Substitutions in a nanobody against a 3-hydroxyacyl-CoA dehydrogenase domain

Target, a 3-hydroxyacyl-CoA dehydrogenase C-terminal domain-containing protein from Alveolata: MGKTCSTSRDTPGFIANRILMPYINEAIFALYENVGTAEDIDKTMKLGTNVPMGPLTLADFVGLDTCLAIMNVLHNDLGDSKYRPCPLLVNYVNAGFLGRKSGRGFYEY

Starting nanobody: QVQLQESGGGLVQAGGSLRLSCAASGSVSSNFAMTWYRQAPGKQREWVATMLNGIIFIYASSVEGRFTLSRDNAKNTVYLQMNSLKPEDTAVYYCNLYQDDTEYWGQGTQVTVSS

Structure prediction before any mutation:
């Protein structure tokens, strides 16, 4: 049976969240695995993709608790462990490092 | 230097609509992020939505499907269309511009949704 009823999950905003949130989570994994510093990761992605900010800065702008909530929804809805939140993200949220709104996330504000 | 001015807030009944405007004076780069945040009394500021470079739009789960970002390039203005408003949407809404590693903030506009 084809898709018939709801378009809320197919809106442009949902599609962007569906791709950008896992992208942010992967950047957090890169930081967690010592691939580079937060600054190195952001600079590389900012320069390579011509965006106004890198993924770790964007996470702090969105809020780490919000990023975690979205990753949990994706993980639960899609049922694939590749969508699980990075342990570093979970640890930061538990520590109260929520990004810009808390004065600290991956950066200090 | 850039200055931001929000407008369009007010009192509206639940289920109603409002459109917020964030007008920028000064030079806005083609490489920018424009973000709406909101803050209810006694709560932390909450991210609502971000527009990247005028073409990518991301939204908080609590507003997705009800709120829509748009831009008027001629007026250097970003809009937040808020439909199906709920009392939980009551807050001061702030716009933020990020460009060239610099943030600019508006003064905020009050949105009150009555039941």
């Amino acid at each position: 049976m084809g898709k018939t009823c709801s378009t809320s999950r197919d809106t442009p905003g949902f599609i962007a969240n569906r791709i950008l949130m896992p992208y942010i989570n992967e950047a957090i994994f890169a930081l967690y695995e010592n691939v580079g510093t937060a600054e190195d990761i952001d600079k590389t992605m900012k320069l390579g993709t011509n965006v106004p900010m890198g993924p770790l800065t964007l996470a702090d702008f969105v809020g780490l608790d919000t990023c975690l909530a979205i990753m949990n929804v994706l993980h639960n809805d899609l049922g694939d462990s590749k969508y699980r939140p990075c342990p570093l993200l979970v640890n930061y949220v538990n520590a109260g490092f929520l990004g810009r709104k808390s004065g600290r996330g991956f950066y200090e504000y | 230097q850039v200055q931001l001015q929000e407008s369009g807030g007010g009192l509206v009944q639940a289920g109603g609509s409002l459109r917020l405007s964030c007008a920028a004076s000064g030079s806005v780069s083609s490489n920018f992020a424009m973000t709406w945040y909101r803050q209810a009394p006694g709560k932390q500021r909450e991210w609502v939505a971000t527009m990247l470079n005028g073409i990518i739009f991301i939204y908080a789960s609590s507003v997705e499907g009800r709120f829509t970002l748009s831009r008027d390039n001629a007026k250097n203005t970003v809009y937040l269309q808020m439909n199906s408003l709920k009392p939980e949407d009551t807050a001061v809404y702030y716009c933020n511009l990020y460009q060239d590693d610099t943030e600019y903030w508006g003064q905020g506009t009050q949105v009150t949704v009555s039941s």

The target's site is largely helical. It offers nonpolar A16, L20, L58, F61 and V62, a loop bearing P52 and M53, polar N17, and positively charged K46 and R100.

All structures and binding effects here come from computation, not measurement. Numbering runs sequentially along each chain rather than by an antibody scheme. Every substitution is made in the incumbent, the best nanobody so far.

Q: How does Y59H look for binding?

A: Promising: predicted binding improves. In CDR2, histidine keeps tyrosine's contact with target G13 and the backbone hydrogen bond to target N17, and adds packing against N17. Binder N53 also gains a hydrogen bond to the backbone of target N50, and binder F57 meets target P12 and G13. The smaller ring may let CDR2 settle closer. This design becomes the incumbent.

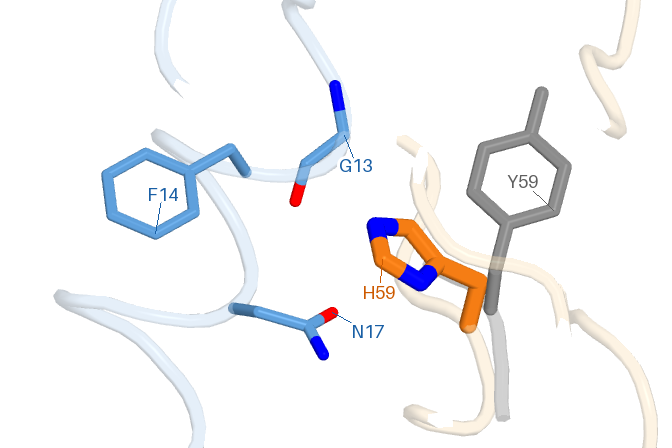
Y59H beside target G13, F14 and N17, with the old side chain gray, the new one orange and target residues blue. Only one of the repeated predictions is pictured each time, with dashes for its possible hydrogen bonds; a bond that most other predictions lack is treated as absent in the text.

Q: Assuming T50I+D101W were built, would it beat the incumbent?

A: Probably not; it is predicted to fall short. In CDR2, I50 trades a marginal contact with target L58 for packing on target M53. In CDR3, W101 lies against target K43 and K46 but forfeits aspartate's salt bridge to K46. That loss is a plausible cost, though the two substitutions cannot be separated.

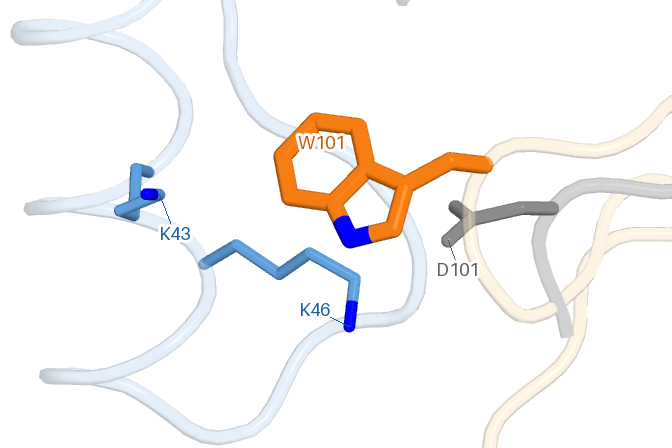
D101W with target K43 and K46.

Q: Does N31D+I58Y enhance binding?

A: No, predicted binding drops sharply. In the incumbent, CDR1's N31 contacts target V51 and P52, while CDR2's I58 nestles among target A16, N17, L20 and L58. The new design cannot be placed reliably on the target. Tyrosine may crowd that mostly nonpolar patch, or the new charge may be unwelcome.

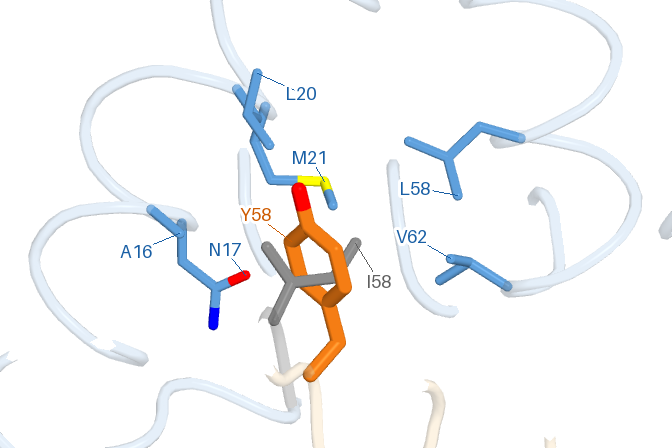
I58Y among target A16, N17, L20 and L58.

Q: What is the outlook for F57V?

A: Unremarkable, with predicted binding about the same. This CDR2 phenylalanine rests on target P12 and G13, whereas valine only grazes the area. The ring's packing therefore seems dispensable. The incumbent stays.

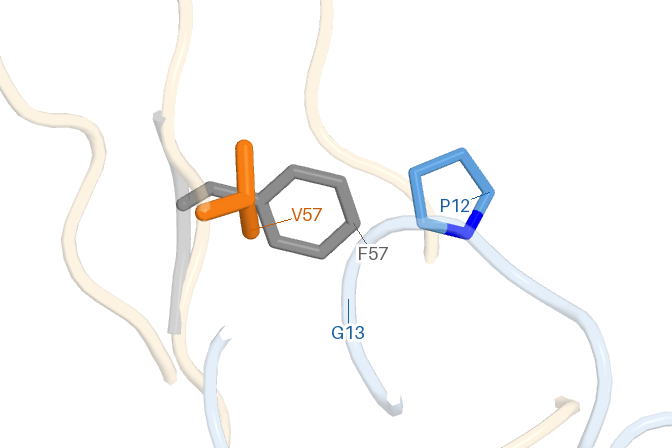
F57V with target P12 and G13.

Q: If built, would F57Q+I58Q outperform the incumbent?

A: Probably not; it is predicted to fall far short. Two nonpolar CDR2 residues become polar, and no dependable bound arrangement emerges. Since position 57 tolerates losing its ring, suspicion falls on placing an amide against target L20 and L58, but neither glutamine is tested alone.

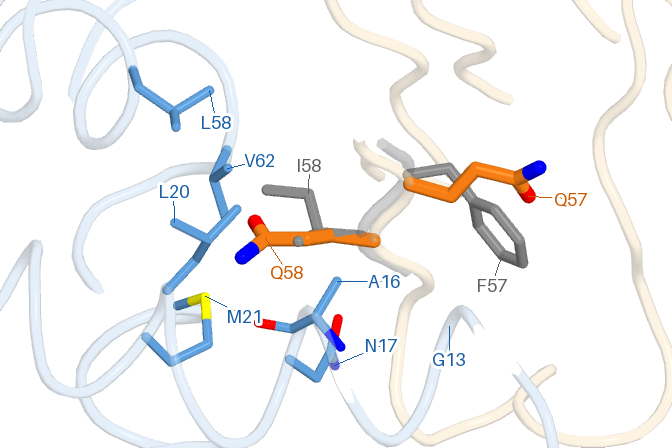
F57Q+I58Q overlaid on the incumbent's pose, near target G13, A16, L20 and L58.

Q: Does T35D+D101F strengthen binding?

A: No, it greatly reduces modelled binding, and the binder's placement becomes uncertain. D101F removes the acid that pairs with target K46. T35 in CDR1 has no stable target contact, so aspartate there might instead disturb the nanobody itself. Either could be responsible.

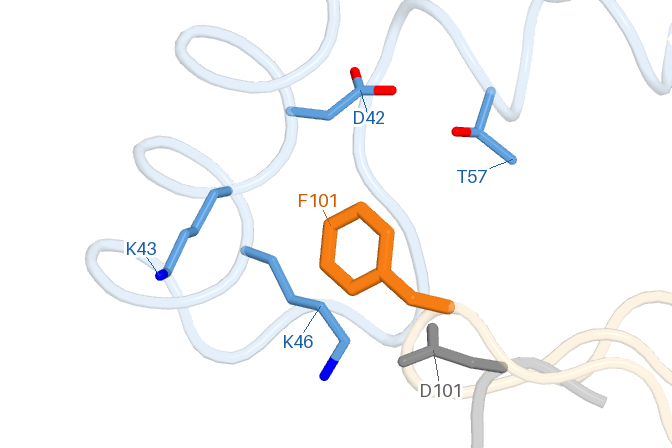
D101F with target D42, K43, K46 and T57.

Q: How does F32V+G54E+F57V look?

A: Promising: computed binding improves, although none of the new side chains grips the target. Position 32 in CDR1 still skims target P52; in CDR2, position 54 stays clear and V57 touches only lightly. Elsewhere, binder L52 gains packing on target M53 and L58, and binder W105 on target R100, while binder N31 and N53 lose their hydrogen bonds to the target loop. The binder may be reseating, with no single substitution clearly responsible. All three are carried forward.

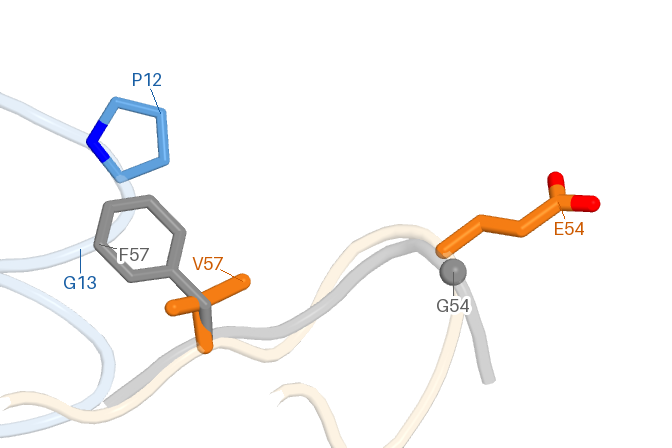
G54E+F57V with target P12 and G13.

Q: Would an N96V design beat the incumbent?

A: Probably not; they are predicted to be even. Both asparagine and valine at this CDR3 position merely brush target F61. Binder W105 loses its packing on target R100 without evident cost. N96 is retained.

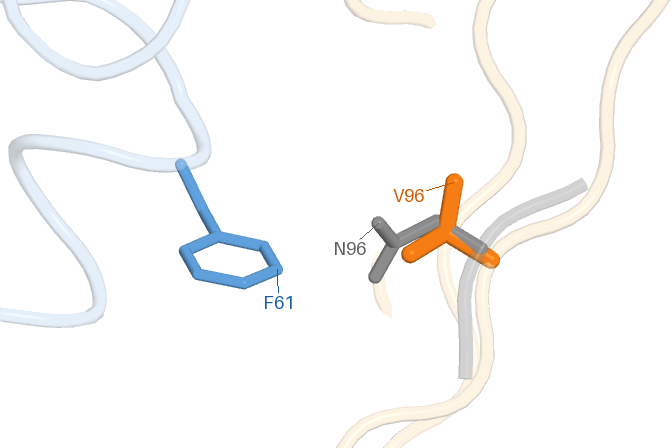
N96V with target F61.

Q: Does L52Q+V57D+I58V enhance binding?

A: No, it reduces predicted binding. Within CDR2, Q52 gains a hydrogen bond to the backbone of target M53 but leaves target L58, and D57 hardly engages. Where I58 spans target A16, N17, L20, M21 and L58, the shorter valine reaches only L20. New hydrogen bonds, here and elsewhere, apparently fail to repay the lost nonpolar packing.

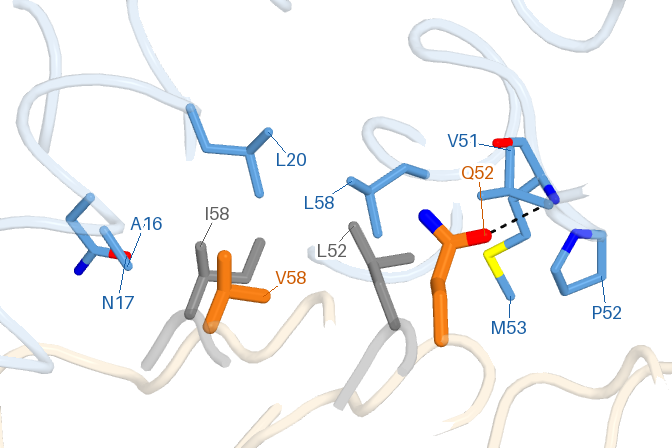
L52Q+I58V with target L20, P52, M53 and L58.

Q: What are the prospects for T50A+Y98F?

A: Very poor; modelled binding deteriorates greatly. Alanine in CDR2 gives up threonine's contact with target L58. In CDR3, phenylalanine keeps target P52, M53 and F61 but, lacking the hydroxyl, loses T57. Binder L52 also slips from target M53. Both substitutions remove atoms and may leave gaps, though their shares are unknown.

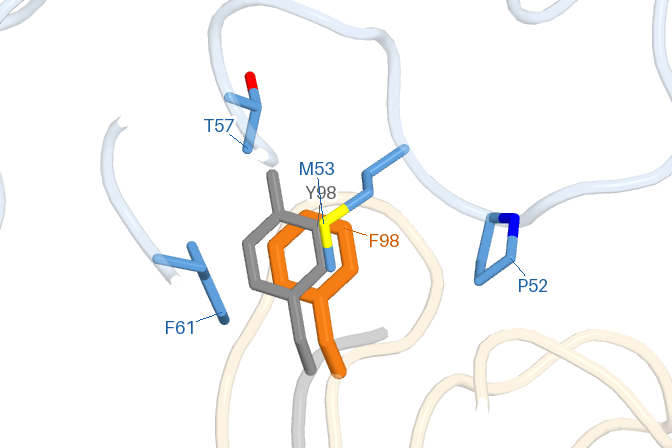
Y98F with target P52, M53, T57 and F61.

Q: Assuming V32Y+L52I+I58F were made, would it surpass the incumbent?

A: Probably not; it is expected to trail by a wide margin. Y32 still only skims target P52. I52 abandons target M53 and L58 for P52, and F58 reaches target V62 but loses A16 and N17. Positions 52 and 58 both remain hydrophobic, which suggests that shape matters as well.

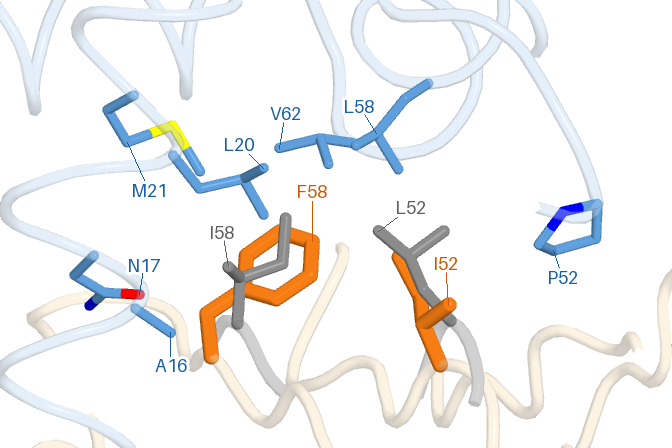
L52I+I58F with target A16, L20, P52, L58 and V62.

Q: Does N96R improve binding?

A: No, predicted binding is far weaker. Asparagine's faint contact with target F61 disappears, which is too little to explain the result. Since valine is tolerated, arginine's bulk or its positive charge near target R100 may be the trouble.

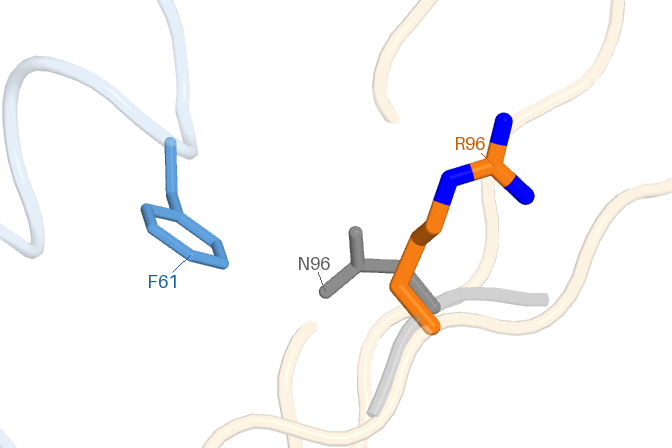
N96R with target F61.

Q: How does M34V+I56L look for binding?

A: Promising: predicted binding improves. In CDR2, isoleucine only grazes target A16 and L20, whereas leucine, branching farther from the backbone, packs against L20. That is a plausible source of the gain, but V34 in CDR1 could act indirectly despite having no stable target contact. Both enter the incumbent.

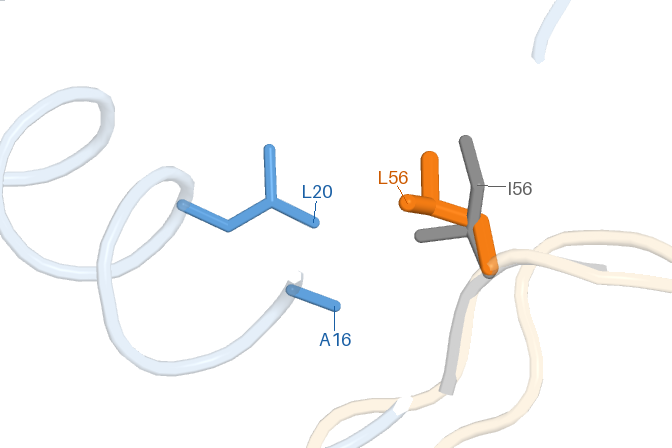
I56L with target A16 and L20.

Q: Would I58K, if built, beat the incumbent?

A: Probably not; it is predicted to be far worse, with no trustworthy placement on the target. Isoleucine sits against target A16, N17, L20 and L58. Lysine would presumably bury a charge there with no acidic partner among them.

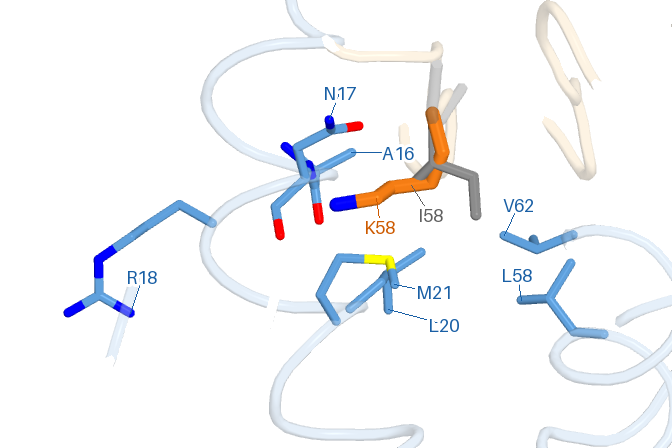
I58K overlaid on the incumbent's pose, near target A16, N17, R18, L20 and L58.

Q: Does L52F enhance binding?

A: No, it reduces computed binding. Phenylalanine keeps leucine's contacts with target M53 and L58 and adds P52. However, binder T50 loses target L58, and binder Y98 loses target T57. The larger ring seems to gain its contact at its neighbours' expense.

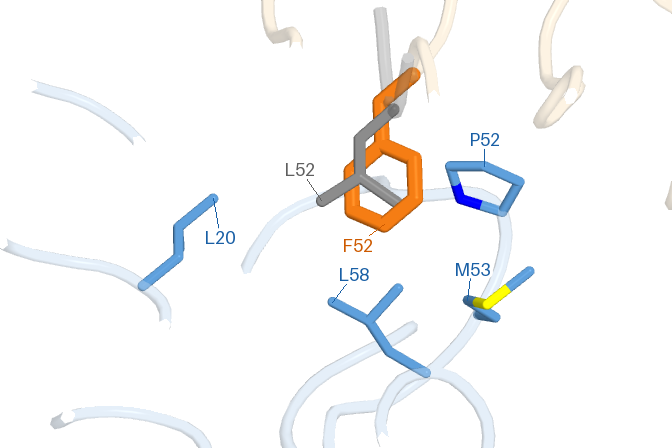
L52F with target L20, P52, M53 and L58.

Q: What is the outlook for L56V+N96R?

A: Very poor; predicted binding falls steeply. The shorter V56 barely reaches target L20, and R96 loses asparagine's light contacts with target F61 and R100. N96R alone causes a large drop in an earlier design and may suffice here, so valine's cost is uncertain.

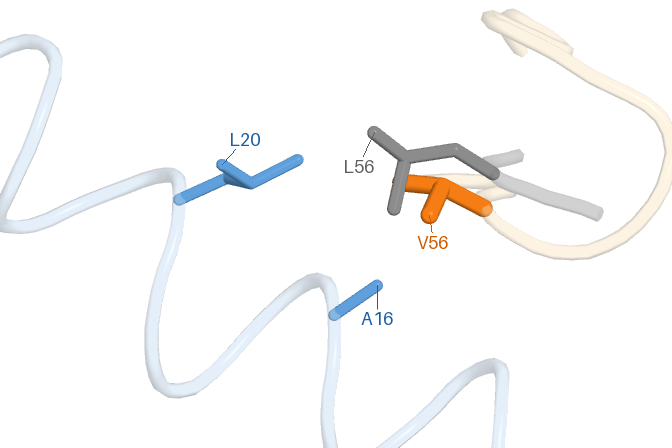
L56V with target A16 and L20.

The best design overall is F32V+M34V+G54E+I56L+F57V+Y59H. It has a confidently modelled interface and is predicted to bind far better than the starting nanobody.

Its sequence: QVQLQESGGGLVQAGGSLRLSCAASGSVSSNVAVTWYRQAPGKQREWVATMLNEILVIHASSVEGRFTLSRDNAKNTVYLQMNSLKPEDTAVYYCNLYQDDTEYWGQGTQVTVSS

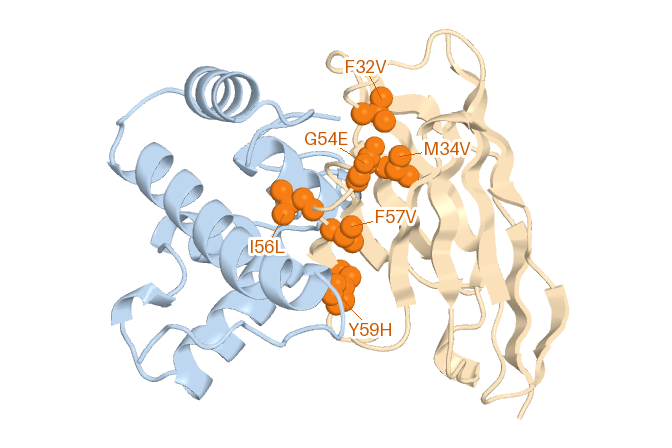
The final complex, with the target pale blue, the binder pale orange and side chains that differ from the start as orange spheres.

The predictions favor a binder that covers this target's nonpolar surface with medium-sized aliphatic side chains from CDR2: I58 against target A16, N17, L20 and L58, L56 against target L20, and L52 against target M53 and L58. Binder T50 adds contact with target L58. Histidine is preferred to tyrosine at binder position 59, beside target N17, while position 57 needs no ring.

Around that core, the favored design keeps aromatic residues: Y98 on target P52, M53, T57 and F61, framework W47 on target V62 and T66, and framework Y37 hydrogen-bonded to the backbone of target F61. Its acidic D101 and E103 pair with target K46 and R100, respectively.

The predictions argue most directly against lysine at binder position 58, arginine at 96 and phenylalanine at 52. With less certainty, because the evidence comes from combined substitutions, they also discourage polar, smaller or aromatic residues at 58, trimming T50 and Y98, and giving up the acid at 101.